Student: What is the starting design, and how does it sit on its target?

The target, a DUF3224 domain-containing protein from Actinomycetes: MTNTFTMRTWDEKVVSGPEDGPRYAHAHATFTYSGLIEGESACDYLLYYPGEGYTGSPQTAPGFERIEGSVDGRKGSFVIRHDVAYGADGIRGTFTVVEGSGTGELAGLSGTGTIGGVSETVNYTFDHRL

The starting antibody Fv: VH: QVQLQESGPGLVAPSQSLSITCTVSGFSSDVLFINWVRQPPGKGLEWLGMILFGDGSAYNSALKSRLSISKDNSKSQVFLKMNSLHTDDTARYYCAREVSIDKQYWGQGTTLTVSS VL: DIVLTQSPASLSASVGETVTITCRASGNINDLVAWYQQKQGKSPQLLVYYSDDLVDGVPSRFSGSGSGTQYSLKINSLQPEDFGSYYCQHVNFFSTTFGGGTKLEIK

Computed backbone of the complex, before any changes:
Amino acid sequence: MTNTFTMRTWDEKVVSGPEDGPRYAHAHATFTYSGLIEGESACDYLLYYPGEGYTGSPQTAPGFERIEGSVDGRKGSFVIRHDVAYGADGIRGTFTVVEGSGTGELAGLSGTGTIGGVSETVNYTFDHRL
Amino acid sequence: QVQLQESGPGLVAPSQSLSITCTVSGFSSDVLFINWVRQPPGKGLEWLGMILFGDGSAYNSALKSRLSISKDNSKSQVFLKMNSLHTDDTARYYCAREVSIDKQYWGQGTTLTVSS
Amino acid sequence: DIVLTQSPASLSASVGETVTITCRASGNINDLVAWYQQKQGKSPQLLVYYSDDLVDGVPSRFSGSGSGTQYSLKINSLQPEDFGSYYCQHVNFFSTTFGGGTKLEIK
């Protein structure tokens, strides 16, 4: 079983600062999950760009993502909090389930994971507990 | 199935501008990770740039001053624009999509000739 | 910017021979190396990613290796369909670069 998610939509707007300099952007993204997690999600990031474009240092983008579907066959929804970094070797990040966010069969879900990838399909790990 | 199709003017005079369109079909996402690559006749591959998520773009630094890459998600199209053409820009121009690191799709390419 | 120096630029070999193409990077590229085959008149096709992982359907006579700044593509027991051009590529999220290419011709 390969644990992946794929971007479906990405809507990004500068919310503070100039378009061609240091700025913050809000990104609203949607993803489709396969593997241990199956379902659809919406994620909201706050992105920091220290200068023009995607300059050479990795950036950390905090985000909250609501996932609806299943974990290991158990149905419900949950929220993860994560940090994403962009860098020379792609997207990397970690995430943690927001305590108390699970619904349905996922009530009480906790856990942590990682993400990584260099393309629109991103690999993840998820070490969870119910 | 993902398919990519390049279309462009074929022949352009020096000093003029180029616009090539990549039309993408067969995928369920509106995020377009499209790279532009060119290949002069008998020569190697040269990466030109890419569209990123959102509306951002990254460019080959040697060509950045002459290039612009943009997209129209509603049409599933990505555009390569290049100004101040010279005969050295004669090449086959490809668009390519990297769905995952092990899965890529390339168009067949479109030939641009820059000649008086 | 990373520069890839690919060698040899051209290579003649017979069916059944083993050949090796090399790709040297101007700095450490952390196994983010891909190899492509391009037959005349066709688009490039990915063979190898992450330095040594074969794309599904690529014959096992192809293999990639290397680390750091030095990478290689090896083709064991050449077949008639293997001749064409080969490119190494450094892949990163915000840019990419190709080696100069190797033209593999059958004797």
């Amino acid at each position: 079983m390969t644990n992946t998610f794929t971007m479906r939509t990405w809507d990004e707007k500068v919310v503070s600062g100039p378009e061609d300099g240091p700025r913050y952007a809000h990104a609203h993204a949607t993803f489709t999950y396969s593997g241990l997690i199956e379902g659809e999600s919406a994620c909201d990031y706050l992105l920091y760009y220290p200068g023009e474009g995607y300059t050479g240092s990795p950036q950390t983008a905090p985000g909250f993502e609501r996932i609806e579907g299943s974990v290991d066959g158990r149905k419900g929804s949950f929220v993860i909090r994560h940090d994403v970094a962009y860098g020379a070797d792609g997207i990397r990040g970690t995430f943690t389930v927001v305590e108390g966010s699970g619904t349905g069969e996922l009530a009480g879900l906790s856990g942590t994971g990682t993400i990584g990838g260099v393309s629109e399909t991103v690999n993840y790990t998820f070490d969870h507990r119910l | 199935q993902v398919q990519l199709q390049e279309s462009g003017p074929g022949l352009v005079a020096p000093s003029q501008s180029l616009s090539i369109t990549c039309t993408v079909s067969g995928f369920s996402s509106d995020v377009l990770f499209i790279n532009w690559v060119r290949q002069p006749p008998g020569k190697g591959l040269e990466w030109l740039g890419m569209i990123l998520f959102g509306d951002g773009s990254a460019y080959n630094s040697a060509l950045k001053s002459r290039l612009s890459i943009s997209k129209d998600n509603s049409k599933s199209q990505v555009f390569l624009k290049m100004n101040s053409l010279h005969t050295d820009d004669t090449a086959r121009y490809y668009c390519a999509r990297e769905v995952s690191i092990d899965k890529q799709y390339w168009g067949q390419g479109t030939t641009l000739t820059v000649s008086s | 910017d990373i520069v890839l120096t690919q060698s040899p630029a051209s290579l003649s070999a017979s069916v059944g021979e083993t050949v090796t193409i090399t790709c040297r990077a101007s700095g450490n590229i952390n196994d983010l190396v891909a190899w492509y085959q391009q037959k005349q008149g066709k688009s490039p096709q990915l063979l190898v990613y992450y330095s040594d992982d074969l794309v599904d359907g690529v014959p096992s006579r192809f293999s990639g290796s290397g680390s750091g700044t030095q990478y290689s593509l090896k083709i064991n027991s050449l077949q008639p369909e293997d001749f064409g051009s080969y490119y190494c590529q450094h892949v990163n999220f915000f840019s990419t670069t190709f080696g100069g290419g190797t033209k593999l011709e059958i004797k």

Tutor: The heavy chain lies against the target's strand around Arg8 and reaches Glu120, while the light chain covers Tyr86 through Ile91. Both touch Tyr54 and Val118. H: and L: mark the antibody's chains, each numbered sequentially; unprefixed residues are the target's. All structures and effects of replacements come from prediction, not measurement. Each candidate is compared with the template, the best design so far.

Student: Take methionine in place of H:Ile101, which touches Val118, and leucine in place of L:Phe93, which touches Gly90, Ile91 and Val118. Is predicted binding preserved?

Tutor: Preserved and improved, the model predicts, so this becomes the template. Both keep their partners, and H:Ser29 gains a hydrogen bond to Arg8's backbone. Flexible hydrophobic side chains may fit this patch better, though neither earns separate credit.

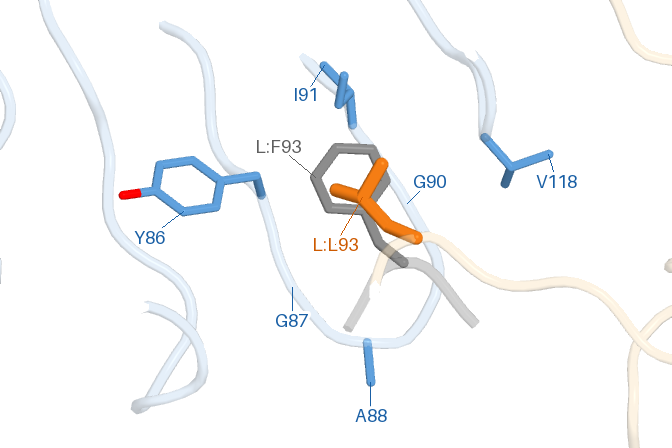
Leucine in place of L:Phe93 near Gly90, Ile91 and Val118, with the old side chain gray, the new orange and target residues blue. Throughout, dashed lines are the polar contacts of just the one model drawn; some don't hold up in repeat predictions, and the text doesn't count them.

Student: Is the antibody predicted to bind better with phenylalanine back in place of L:Leu93, on that same patch, and threonine in place of L:Phe94, which contacts Thr55 and Tyr86 through Ala88?

Tutor: No, predicted binding is about the same, and the template stays. Threonine only grazes Gly87 and Ala88, but L:Phe93 adds a backbone hydrogen bond with Ala88, perhaps compensating.

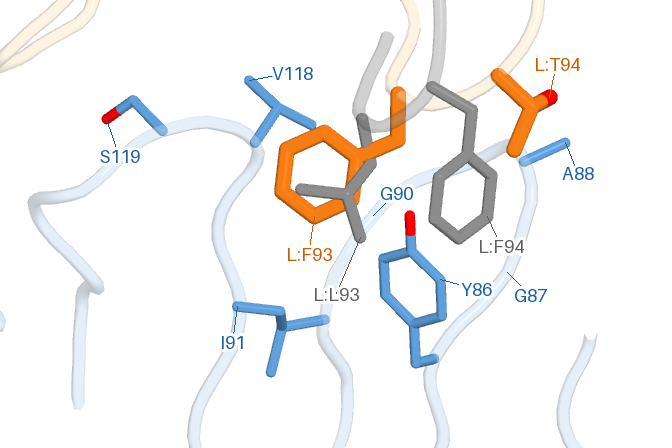
Phenylalanine in place of L:Leu93 and threonine in place of L:Phe94, near Tyr86, Ala88 and Ile91.

Student: H:Glu98 rests against Ser119. Is modelled binding diminished with arginine in its place?

Tutor: No, it is predicted to be enhanced, and arginine is kept. It still touches Ser119, and H:Val99 gains a backbone hydrogen bond there, although H:Ser29 loses its bonds to the strand. Removing a negative charge near Glu120 plausibly helps.

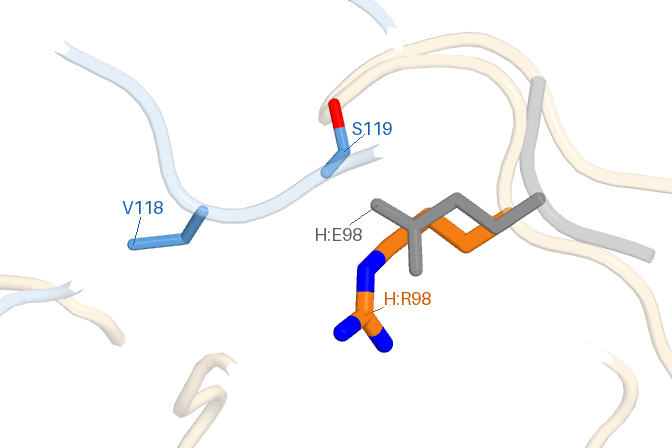
Arginine in place of H:Glu98, beside Val118 and Ser119.

Student: Consider isoleucine in place of both H:Leu52, which touches Tyr54, and H:Gln104, which has no stable target contact. Which is expected to bind more tightly, candidate or template?

Tutor: The candidate, by prediction, and both replacements carry forward. H:Ile52 still meets Tyr54 and H:Ile104 stays clear of the target, so the contacts leave the gain unexplained.

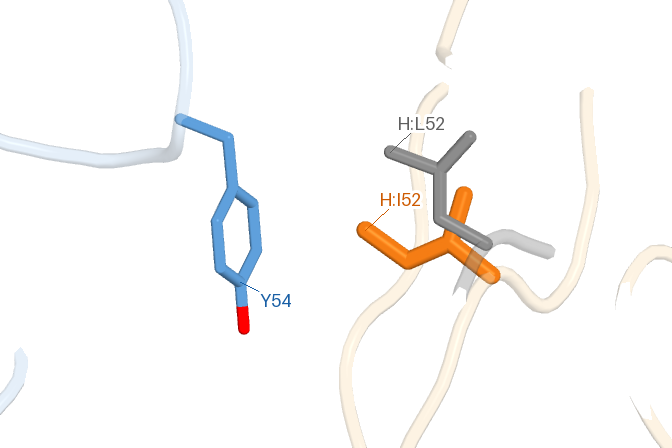
Isoleucine in place of H:Leu52, next to Tyr54.

Student: Is computed binding preserved with arginine in place of H:Ser29, which lies against Arg8, and tyrosine in place of L:Leu32, which touches Asp89 and Val118?

Tutor: No, modelled binding is reduced. Arginine adds Thr6 and a salt bridge with Glu120, but tyrosine loses Asp89, and H:Arg98 leaves Ser119. Either larger side chain might disturb the fit.

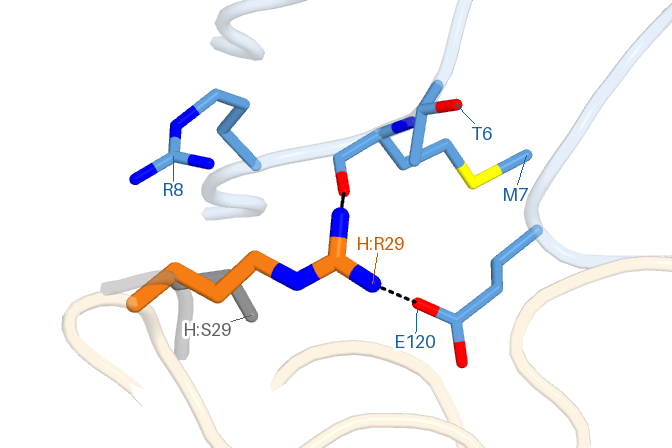
Arginine in place of H:Ser29, among Thr6, Arg8 and Glu120.

Student: Is the antibody expected to bind better with valine in place of H:Gly54, which brushes Trp10, and tryptophan in place of H:Arg97, which forms a salt bridge with Glu120?

Tutor: No, the prediction is far worse, with no reliable placement of the antibody. Tryptophan cannot make that salt bridge, and valine may crowd a turn suited to glycine; either could be responsible.

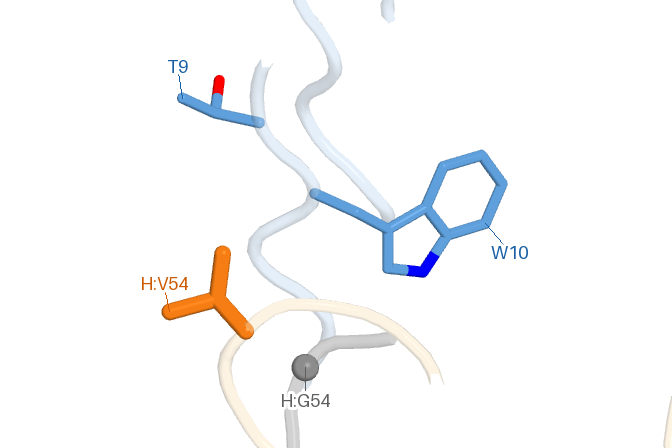
Valine in place of H:Gly54, near Thr9 and Trp10.

Student: Is predicted binding diminished by glutamate in place of H:Ser29, beside Arg8, and leucine in place of H:Met101, on Val118?

Tutor: Yes, diminished in the model. Glutamate forms a salt bridge with Arg8 and leucine keeps Val118, while L:Phe94 loses Tyr86. An exposed charge pair may barely repay the cost of shedding water.

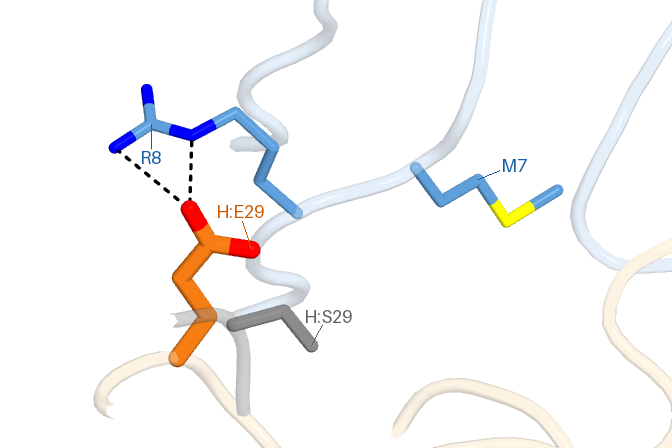
Glutamate in place of H:Ser29, near Met7 and Arg8.

Student: H:Ser28 hydrogen-bonds to Arg8. With threonine in its place, which design is predicted to bind more tightly?

Tutor: Neither; the predictions look equivalent, so serine stays. Threonine makes no lasting contact, suggesting that this bond contributes little.

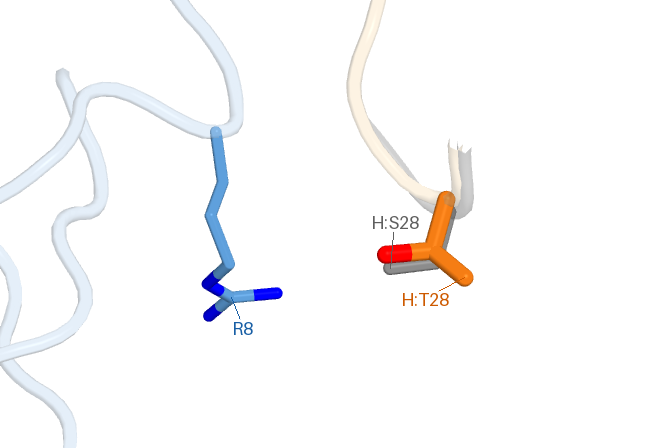
Threonine in place of H:Ser28, near Arg8.

Student: Is modelled binding preserved with leucine in place of L:Val55, which makes no steady contact with the target?

Tutor: Preserved and improved, as computed, giving a new template. Leucine also stays clear, but H:Phe33 gains Ser119, H:Phe53 gains Met7, and backbone hydrogen bonds rearrange along H:Arg98 and H:Val99. The effect is presumably indirect.

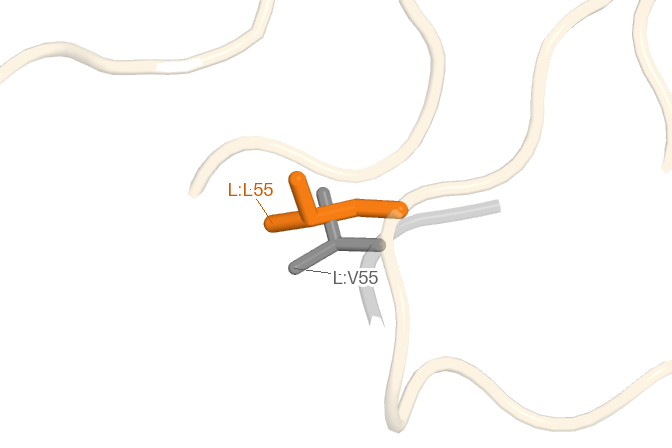
Leucine in place of L:Val55, with no target residue close enough to draw.

Student: Is the antibody predicted to bind better with valine in place of H:Ile34, which lacks stable target contacts, and tyrosine in place of H:Phe53, which touches Met7 and Trp10?

Tutor: Yes, better in the prediction, and both are kept. Tyrosine gives up Met7, retains Trp10 and hydrogen-bonds to Tyr49. A ring with a polar tip seems to suit this spot, though valine may contribute from within the antibody.

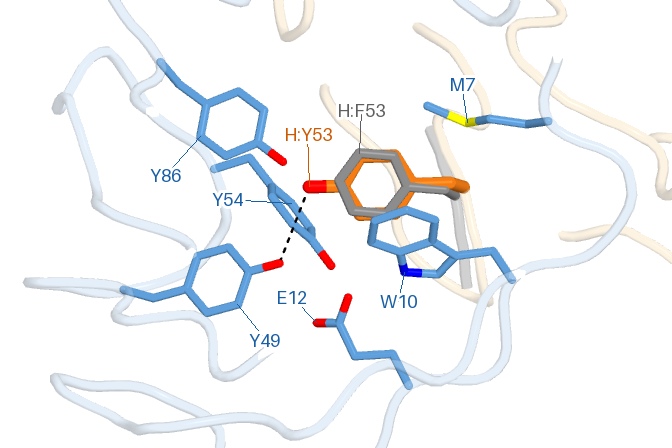
Tyrosine in place of H:Phe53, near Met7, Trp10 and Tyr49.

Student: H:Asp30 touches Thr9 and hydrogen-bonds to the backbones of Arg8 and Trp10; L:Phe94 sits against Tyr54 and Tyr86. Is computed binding diminished with glycine in place of the first and aspartate in place of the second?

Tutor: Yes, predicted binding drops sharply, and no dependable pose emerges. Glycine removes a hydrogen-bonding side chain, and aspartate puts charge against aromatic rings. Their effects cannot be separated.

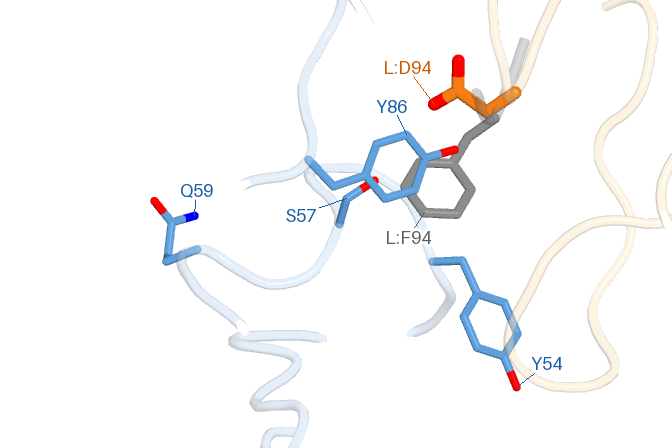
Aspartate in place of L:Phe94, near Tyr54 and Tyr86.

Student: With only lysine in place of H:Asp30, on that same strand, which design is predicted to bind more tightly?

Tutor: The template is expected to. Lysine keeps Thr9 and the backbone pairing with Arg8, but the Trp10 bond disappears, as does H:Tyr53's bond to Tyr49. Aspartate's short, hydrogen-bond-accepting side chain probably positions this region.

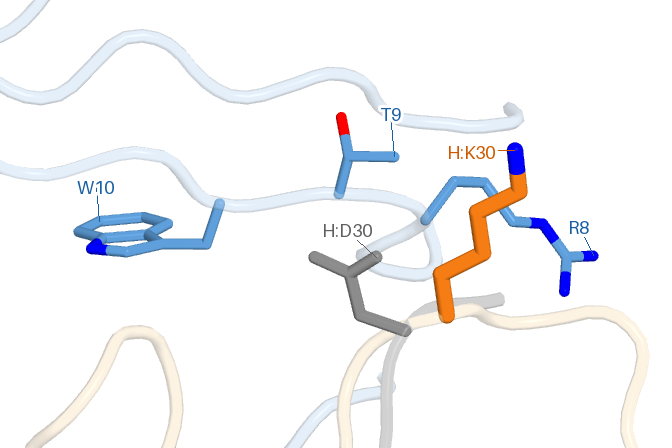
Lysine in place of H:Asp30, along Arg8, Thr9 and Trp10.

Student: Is predicted binding preserved with just leucine in place of H:Met101, against Val118?

Tutor: Yes, essentially preserved in the model; methionine stays. Leucine covers Val118 too, so either hydrophobic side chain seems adequate. That points toward glutamate as the trouble in the earlier pairing, although the template has since changed.

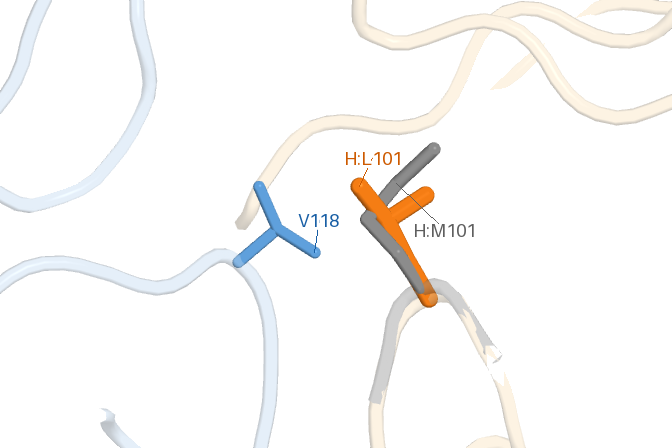
Leucine in place of H:Met101, against Val118.

Student: Is the antibody expected to bind better with tryptophan in place of L:Leu32, which touches Asp89 and Val118?

Tutor: No, it is predicted to bind worse. Tryptophan keeps Val118 but trades Asp89 for Gly117, and the heavy chain's backbone bonds shift toward Thr121. The large ring may nudge the antibody out of position.

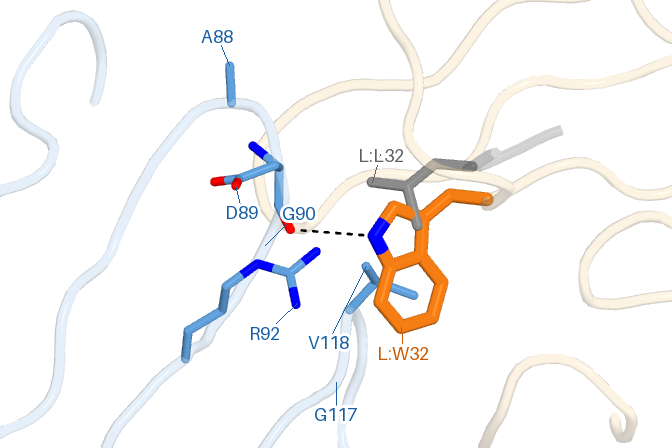
Tryptophan in place of L:Leu32, near Asp89, Gly117 and Val118.

Student: H:Phe33 contacts Met7, Ser119 and Glu120. Is modelled binding diminished with tyrosine in its place?

Tutor: Yes, computed binding is diminished. Tyrosine loses Met7, and H:Val99 loses its backbone pairing with Glu120. This site may have no room or partner for a hydroxyl.

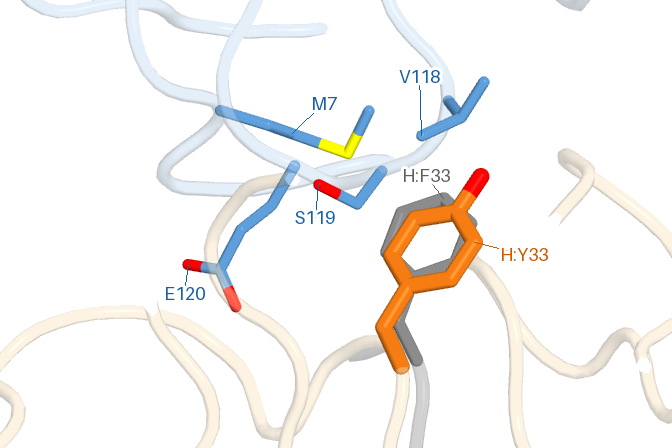
Tyrosine in place of H:Phe33, near Met7, Ser119 and Glu120.

Student: Combine leucine in place of H:Met101, on Val118, with tyrosine in place of L:Leu32, on Asp89 and Val118. Which design is expected to bind more tightly?

Tutor: The template, according to the prediction. Both replacements keep Val118, and tyrosine hydrogen-bonds to Arg92, but it loses Asp89, while H:Phe33 and H:Arg98 lose Ser119. Since leucine alone makes little difference, tyrosine is the likely cause.

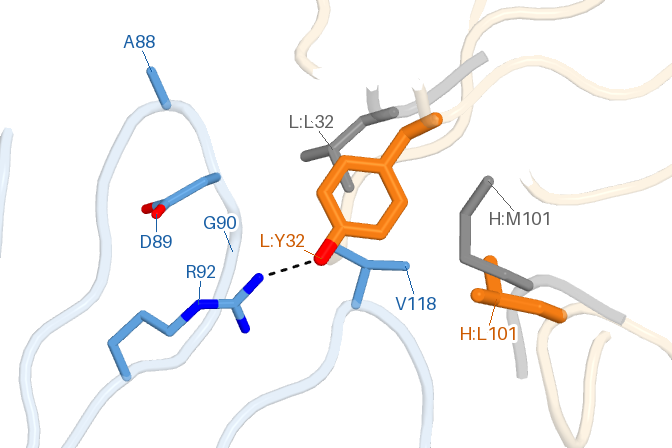
Tyrosine in place of L:Leu32 and leucine in place of H:Met101, near Asp89, Arg92 and Val118.

Student: Which design is best overall?

Tutor: The current template, with H:Val34, H:Ile52, H:Tyr53, H:Arg98, H:Met101, H:Ile104, L:Leu55 and L:Leu93. It is predicted to bind far better than the start, with a confidently modelled interface.

Its sequence: VH: QVQLQESGPGLVAPSQSLSITCTVSGFSSDVLFVNWVRQPPGKGLEWLGMIIYGDGSAYNSALKSRLSISKDNSKSQVFLKMNSLHTDDTARYYCARRVSMDKIYWGQGTTLTVSS VL: DIVLTQSPASLSASVGETVTITCRASGNINDLVAWYQQKQGKSPQLLVYYSDDLLDGVPSRFSGSGSGTQYSLKINSLQPEDFGSYYCQHVNLFSTTFGGGTKLEIK

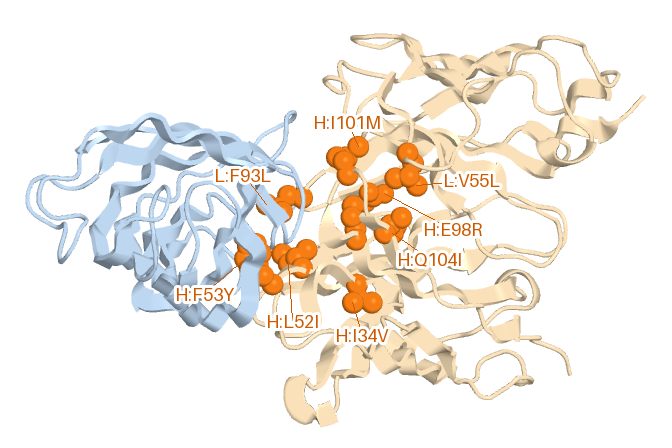
The final complex, target pale blue and binder pale orange, with side chains that differ from the start as orange spheres.

Student: What does this target want from a binder?

Tutor: Along Arg8 to Trp10, the predictions favor aspartate at H:30 and a small serine at H:29. Around Ser119 and Glu120, they favor phenylalanine at H:33 and arginine over glutamate at H:98, with H:Arg97 supplying the salt bridge and H:Val99 pairing backbones.

Val118 suits medium-sized hydrophobic side chains: methionine or leucine at H:101, and leucine at L:32. The best design also sets H:Tyr53 against Trp10 and Tyr49, and covers Tyr54, Tyr86 and Ile91 with H:Ile52, L:Leu93 and L:Phe94, though their individual contributions are unresolved.

The predictions argue against large rings at L:32, tyrosine at H:33 and lysine at H:30. On evidence from paired replacements only, they also discourage long charged residues at H:29, bulk at H:54 or H:97, glycine at H:30 and aspartate at L:94. A new salt bridge or hydrogen bond does not by itself make a better design.